# A minibinder against E. coli chorismate pyruvate-lyase

An aspartate stood out among the leucines on one helix of the target, Escherichia coli chorismate pyruvate-lyase, placing a negative charge beside a hydrophobic patch. A 78-residue minibinder was modelled against this patch and the neighbouring loops and strand.

Target sequence: MSHPALTQLRALRYCKEIPALDPQLLDWLLLEDSMTKRFEQQGKTVSVTMIREGFVEQNEIPEELPLLPKESRYWLREILLCADGEPWLAGRTVVPVSTLSGPELALQKLGKTPLGRYLFTSSTLTRDFIEIGRDAGLWGRRSRLRLSGKPLLLTELFLPASPLY

Starting binder: MSYADRLPRLPGETYQQAQLRLYRAYRVLFAERRAAGLSLSRTLDERFVREAMRLAVEIYTPAGQARARRAARRERRR

In silico complex, binder last:
Amino acid sequence: MSHPALTQLRALRYCKEIPALDPQLLDWLLLEDSMTKRFEQQGKTVSVTMIREGFVEQNEIPEELPLLPKESRYWLREILLCADGEPWLAGRTVVPVSTLSGPELALQKLGKTPLGRYLFTSSTLTRDFIEIGRDAGLWGRRSRLRLSGKPLLLTELFLPASPLY
Amino acid sequence: MSYADRLPRLPGETYQQAQLRLYRAYRVLFAERRAAGLSLSRTLDERFVREAMRLAVEIYTPAGQARARRAARRERRR
């Protein structure tokens, strides 16, 4: 049984065109820097609640599979990123096994360390796209990121307590 | 028709790549407005979008990258 926020995250429908959104909302949705740092800038203490982490096969990632290299196994990480203990964001990260090499082996050992602390200490990080999505009045996004050219997919759902609403 | 569809494409650029280029131009303009003490509005207006599209044309050039770096530095100093 998946956590409700992750179920909703996986139901996001992604927009082909940018909606007529206010710039303050876009300032959140288009952030390419650490979301953890952004939450801290709101005067909050940030923590991670682990929902699920482990190896999965293709049939467990139908949403991400078209956007990643086809492999037999992927590392899956699902978390809540909380501001003063209140969940503001649900995160789902899918990492092909071929990406888990060299420095990127650390992705398996993050535990309660926010993903952003790892990503934004890496000088090899690039981003292929940002897709903005929506479900039941909530906003989300996904990106394919690369570390040393090796891909991973990050999907984020902004929860009702967050400043976007 | 989306704003990214109206942006002149770079050679070989896909729709997703053009969209990201426009988003990066939005980010530079947001930073410049904050550094100038301007609050962001709740409604995207045509002047902002036209300015973002102009910047997006040059965002990956050396001049565009220098502008983006200046905006980022000014944000850090605030």

That aspartate, target D27, formed a salt bridge with binder R34. Along the same first helix of the binder, Y23, Y26 and F30 together covered target I18, P23, L26, L30 and I130, and the following loop added binder L40 and L44.

Every structure and binding effect described here was predicted by computation, not measured. Swaps always refer to the binder, and each design was compared with the baseline, the best design up to that point.

## T43K

The T43K swap left predicted binding about where it was. In the binder's loop, threonine had grazed target P23, and lysine only brushed target L21 and P23. Contacts elsewhere came and went, and the starting design remained the baseline.

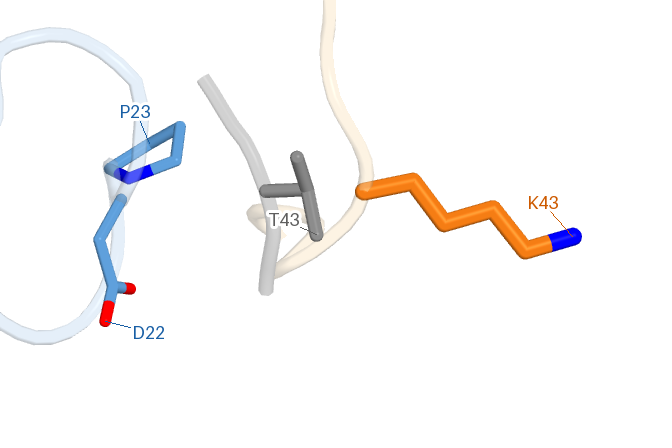
T43K near target D22 and P23, with the old side chain gray, the new one orange and target residues blue. These views use one predicted model apiece and draw its polar contacts as dashes; only those that persist from model to model count as bonds in the text.

## T43W

Tryptophan at the same position, T43W, was strongly disfavored by the calculation. The binder could no longer be placed reliably on the target. A bulky ring may be harder to accommodate at this edge than a flexible lysine.

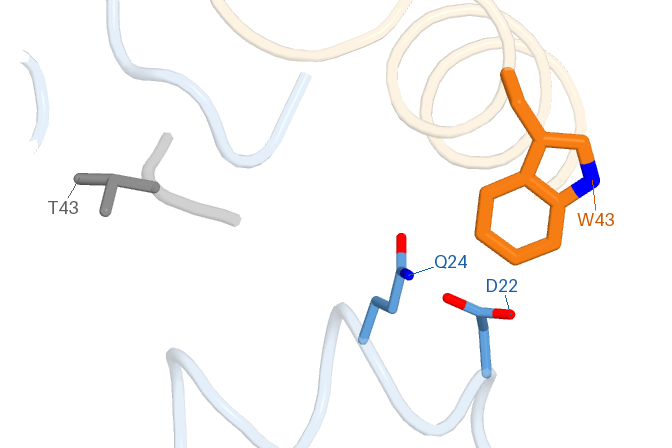
T43W near target D22 and Q24, with the old binder overlaid on the new pose.

## L20K

L20K was predicted to diminish binding sharply. The leucine, in the first helix, had rested against target R127 and I130, whereas the lysine design had no dependable pose. Putting a positive charge beside an arginine, at the expense of hydrophobic contact, was a plausible cause.

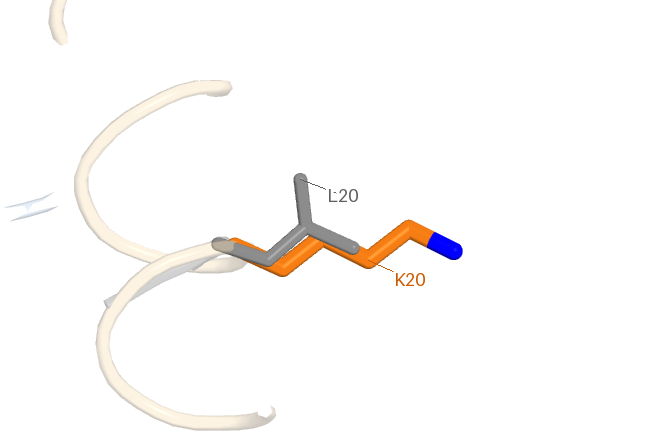
L20K, with the old binder overlaid on the new pose and no target residue close enough to draw.

## Y23W and R34N

The pair Y23W and R34N scored far below the baseline. It enlarged the ring lying on target I18, L30 and I130 and removed the charge paired with target D27. No trustworthy complex emerged, and either swap could have been responsible.

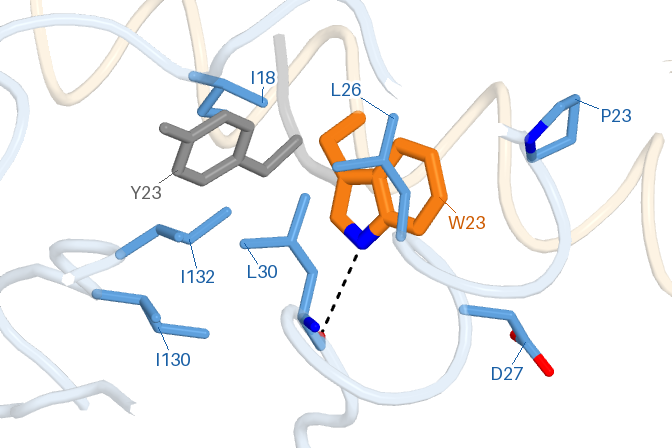
Y23W among target residues including I18, L26, L30 and I130.

## Y23I

With Y23I alone, the binder was predicted to bind much more weakly. Isoleucine still met target I18 and L30 but missed I130. Binder Q16 and L20 also lost their packing against target R127, F129 and I130, suggesting that in this sequence the tyrosine helped seat the helix against the target's strand.

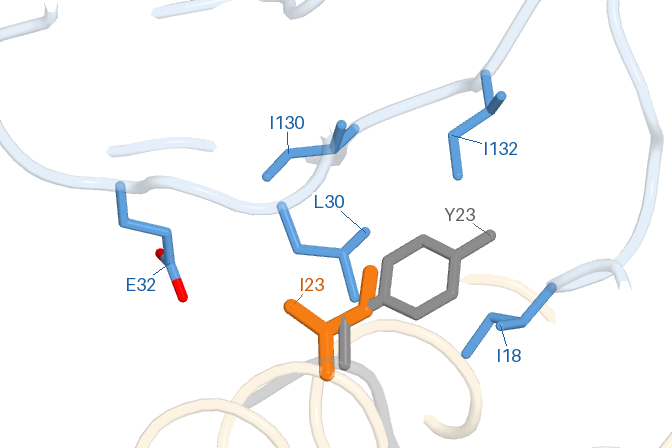
Y23I with target I18, L30, E32, I130 and I132.

## Q19N

Q19N was predicted to boost binding and became the baseline. Shortening this first-helix amide gave up a hydrogen bond to the backbone of target K16, leaving light contact with target K16 and I130. Meanwhile, binder R27 gained a hydrogen bond to the backbone of target L30. The shorter side chain may have let the helix settle differently.

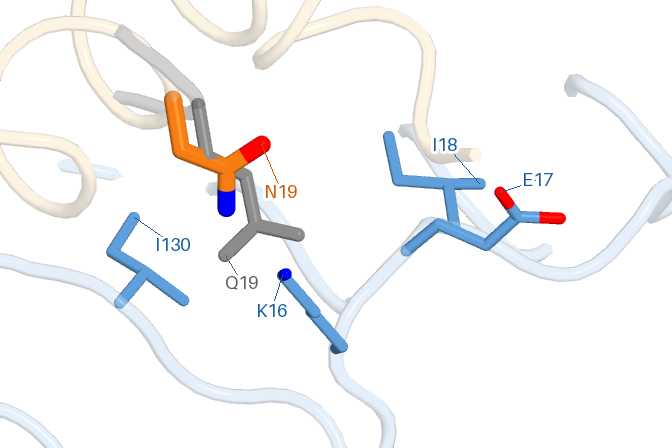
Q19N beside target K16, E17, I18 and I130.

## Y23I, S41G and R54E

The calculation favored Y23I, S41G and R54E together, and all three were carried forward. This time binder I23 reached target I130 as well as I18 and L30, and binder L22 moved against target I18. In the loop, glycine added a faint contact with target Q24, while position 54 in the second helix made no lasting contact before or after.

No single swap could be credited. The contrast with Y23I alone suggested that its effect depended on the accompanying swaps or on binder N19.

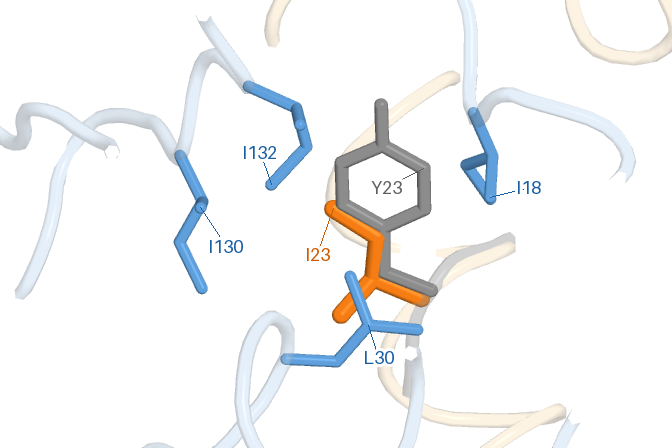
Y23I with target I18, L30, I130 and I132.

## Y15K

Y15K scored level with the baseline and was not kept. Tyrosine had leaned on target K16 and hydrogen-bonded to its backbone, while lysine formed a salt bridge with target E17 instead. Binder Y26 also lost contact with target L26. The new charge pair apparently just offset the losses.

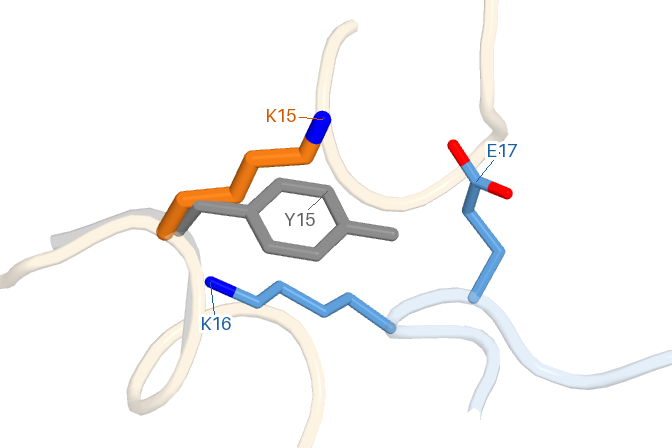
Y15K beside target K16 and E17.

## Y3P and E46P

A design with Y3P and E46P was predicted to bind more tightly and became the baseline. Binder P3, in the N-terminal loop, only skimmed target E17, and P46, in the second helix, had no steady partner. However, binder R6 now lay against target E17 and formed a salt bridge with it, replacing the packing of binder S2. Binder N19 also reached target I18, though binder L20 and Y26 lost some packing. Either proline might have acted indirectly by restricting the backbone.

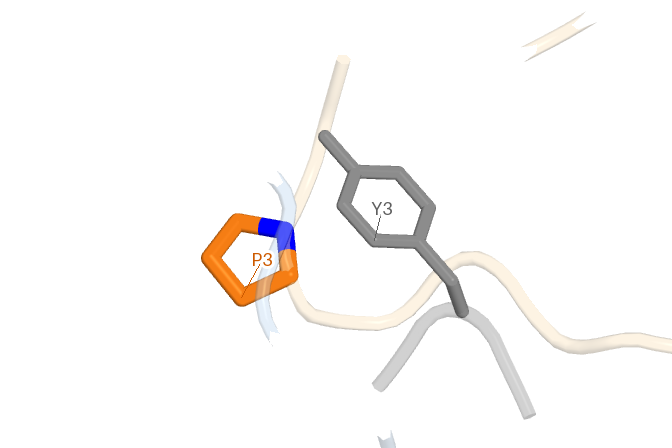
Y3P, with the old binder overlaid on the new pose and no target residue within drawing range.

## L40S

L40S fell far below the baseline in the calculation. This loop leucine had covered target P23, Q24 and D27, and with serine the binder's placement became uncertain. A small polar group probably could not supply the surface that held the loop against the target's helix.

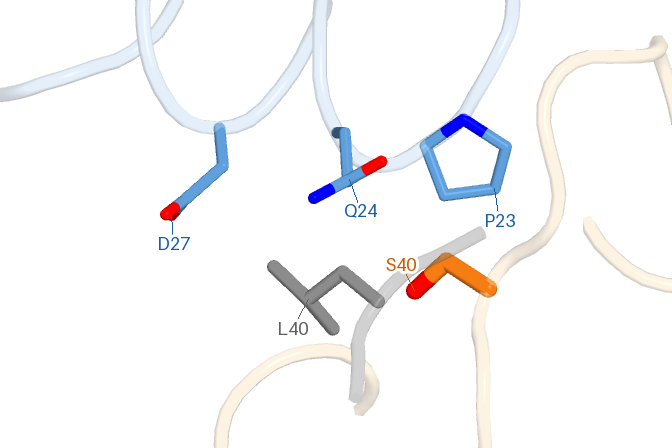
L40S with target P23, Q24 and D27.

## T43W on the updated baseline

T43W was again predicted to diminish binding greatly. Threonine had only brushed target D22 and P23, whereas tryptophan lay against target A20 and L21. Despite this and other new contacts, binder R6 lost its salt bridge with target E17, and binder N19 its packing against target I18. Accommodating the ring seemed to cost more than it returned.

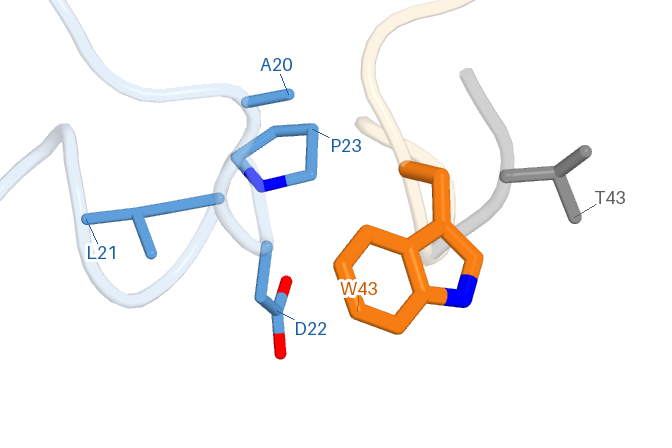
T43W near target A20, L21, D22 and P23, with the old binder overlaid on the new pose.

## R6H, N19Q and G41S

Combining R6H, N19Q and G41S was disfavored by the calculation. Histidine let go of target E17. Glutamine hydrogen-bonded to the backbone of target I18, whereas asparagine had by now been bonding to that of K16. Serine preserved glycine's backbone hydrogen bond with target Q24 and added contact with P23. The lost salt bridge was one likely cost, as was a lost hydrogen bond between binder Q16 and target E131.

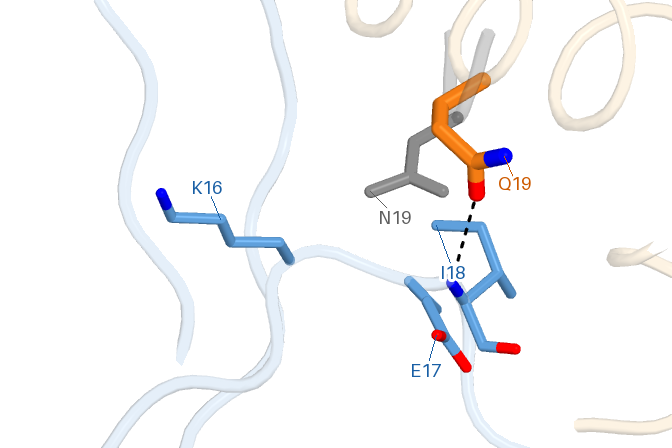
N19Q beside target K16, E17 and I18.

## G41S

On its own, G41S was predicted to weaken binding severely. Glycine had bonded backbone to backbone with target Q24, but the serine design yielded no reliable pose. Glycine's flexibility may suit this loop, although serine had kept that bond in the previous design, so the contacts did not explain the size of the drop.

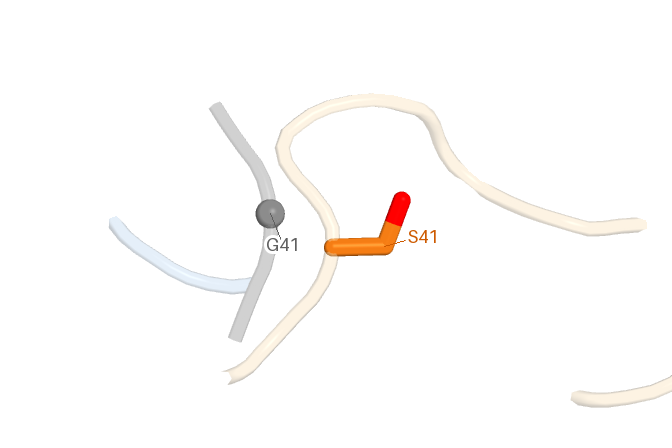
G41S, with no target residue near enough to draw.

## I23V

I23V scored slightly above the baseline and was adopted. Although one carbon smaller, valine retained target I18, L30 and I130 and also touched E32. A compact branched side chain may have let the first helix fit a little more closely.

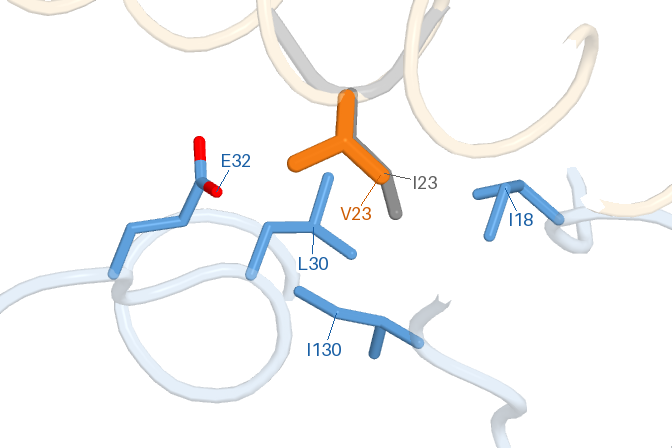
I23V with target I18, L30, E32 and I130.

## Q16E, N19F and L40G

The design carrying Q16E, N19F and L40G was predicted to bind far more weakly, and it had no convincing pose. It put an acid where glutamine had bonded to target E131, a large ring where asparagine had met target K16 and I18, and no side chain where leucine had covered target P23, Q24 and D27. L40S made the last change a suspect, but all three could have contributed.

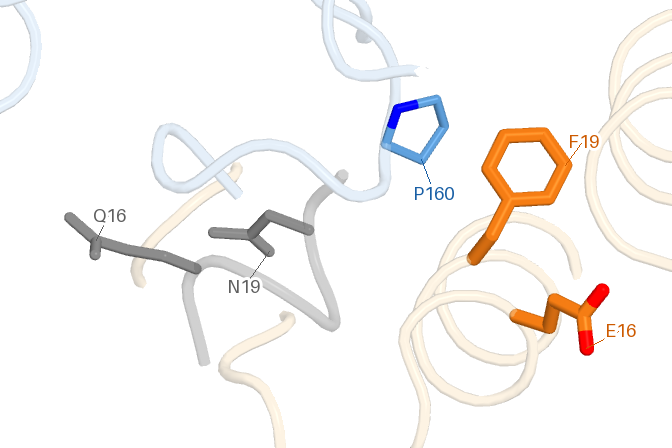
N19F and Q16E with target P160, the old binder overlaid on the new pose.

## T43K and M53V

T43K with M53V made little difference to predicted binding, so the baseline stood. Lysine skimmed target D22 and P23 as threonine had, and position 53 in the second helix still lacked a steady partner. A new salt bridge from binder R27 to target E32 may have balanced packing lost at target E17, I18 and I130.

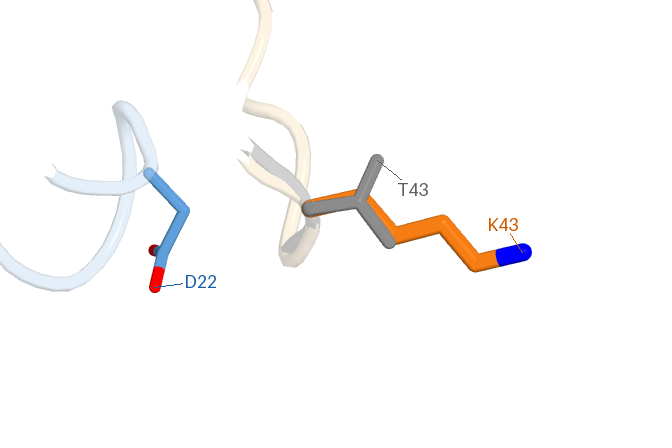
T43K beside target D22.

## F30M, G41Y and V49F

The calculation heavily disfavored F30M, G41Y and V49F together. Binder F30 had spanned target P23, L26 and D27, but methionine held only D27. Binder Y41 kept the backbone bond to target Q24 and leaned on P23, while binder F49 reached target A20. These additions at the rim perhaps failed to compensate for thinner central packing, including the lost contact between binder V23 and target I130.

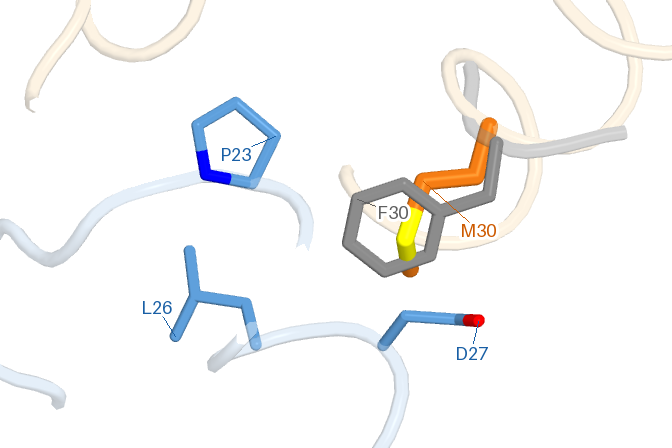
F30M with target P23, L26 and D27.

## Q16E, N19Q and F30A

Together, Q16E, N19Q and F30A scored far below the baseline, and the binder took a different pose. Binder E16 left target F129 and E131 for I18, binder Q19 reached target L26 and the I18 backbone, and binder A30 had no lasting contact. Repulsion from target E131 and removal of the phenyl ring were both plausible causes that this design could not separate.

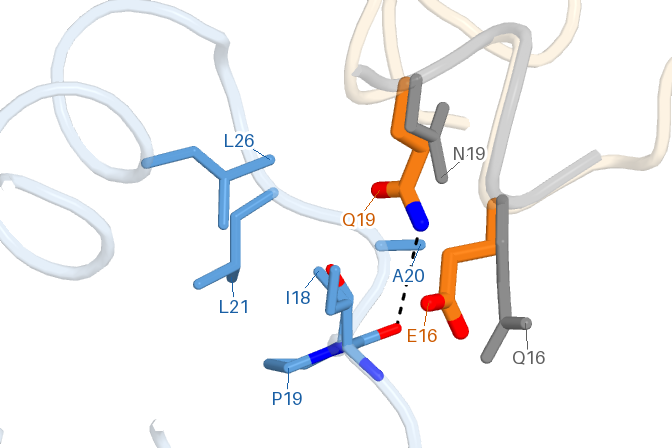
N19Q and Q16E near target I18, P19, A20, L21 and L26, with the old binder overlaid on the new pose.

## V23F

V23F was predicted to diminish binding. Phenylalanine kept target I18, L30 and I130 but lost E32. Some contacts appeared elsewhere, yet binder R6 parted from target E17 and binder N19 from target I18. The larger ring may have shifted a helix that now sat well around a small residue.

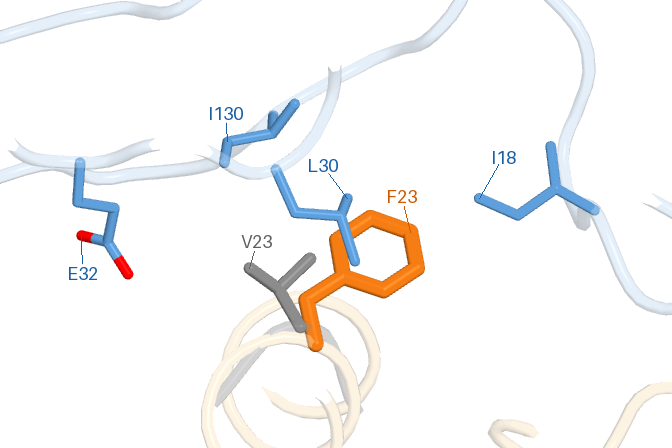
V23F with target I18, L30, E32 and I130.

## The resulting binder

The best design overall was the one produced by I23V. It carried Y3P, Q19N, Y23V, S41G, E46P and R54E relative to the start, and was predicted to bind far more tightly.

Final sequence: MSPADRLPRLPGETYQQANLRLVRAYRVLFAERRAAGLSLGRTLDPRFVREAMELAVEIYTPAGQARARRAARRERRR

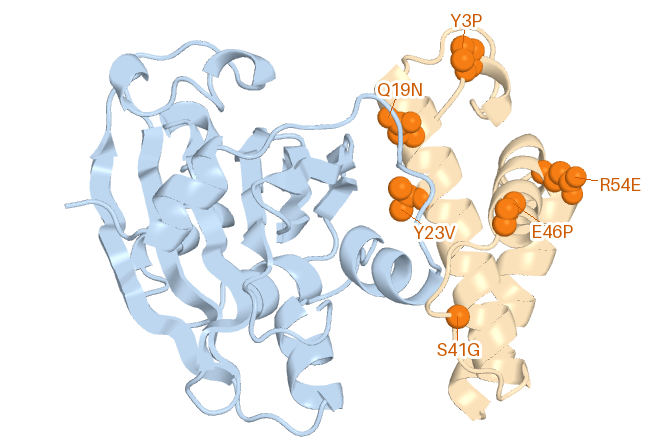
The whole final complex, with the target pale blue, the binder pale orange and side chains that differ from the start as orange spheres.

## What this target wants from a binder

The predictions favored a hydrophobic helix face over target I18, P23, L26, L30 and I130, supplied by binder L22, V23, Y26 and F30, with L20 alongside on target R127. Position 23 did best with a small branched side chain, but only in the later sequence context. Position 19 favored the short amide of asparagine. In the loop, the calculation preferred leucine at 40 and glycine at 41, whose backbone bonded to target Q24.

Polar pairs surrounded this core. Binder R6, R24 and R34 met target E17, E32 and D27 respectively, and binder Q16 met target E131, although none was tested by a single swap.

The predictions argued against lysine at binder position 20, serine at 40 or 41, tryptophan at 43 and a return to an aromatic ring at 23. An acid at 16 and loss of the ring at 30 also looked unfavorable, on the weaker evidence of combined swaps.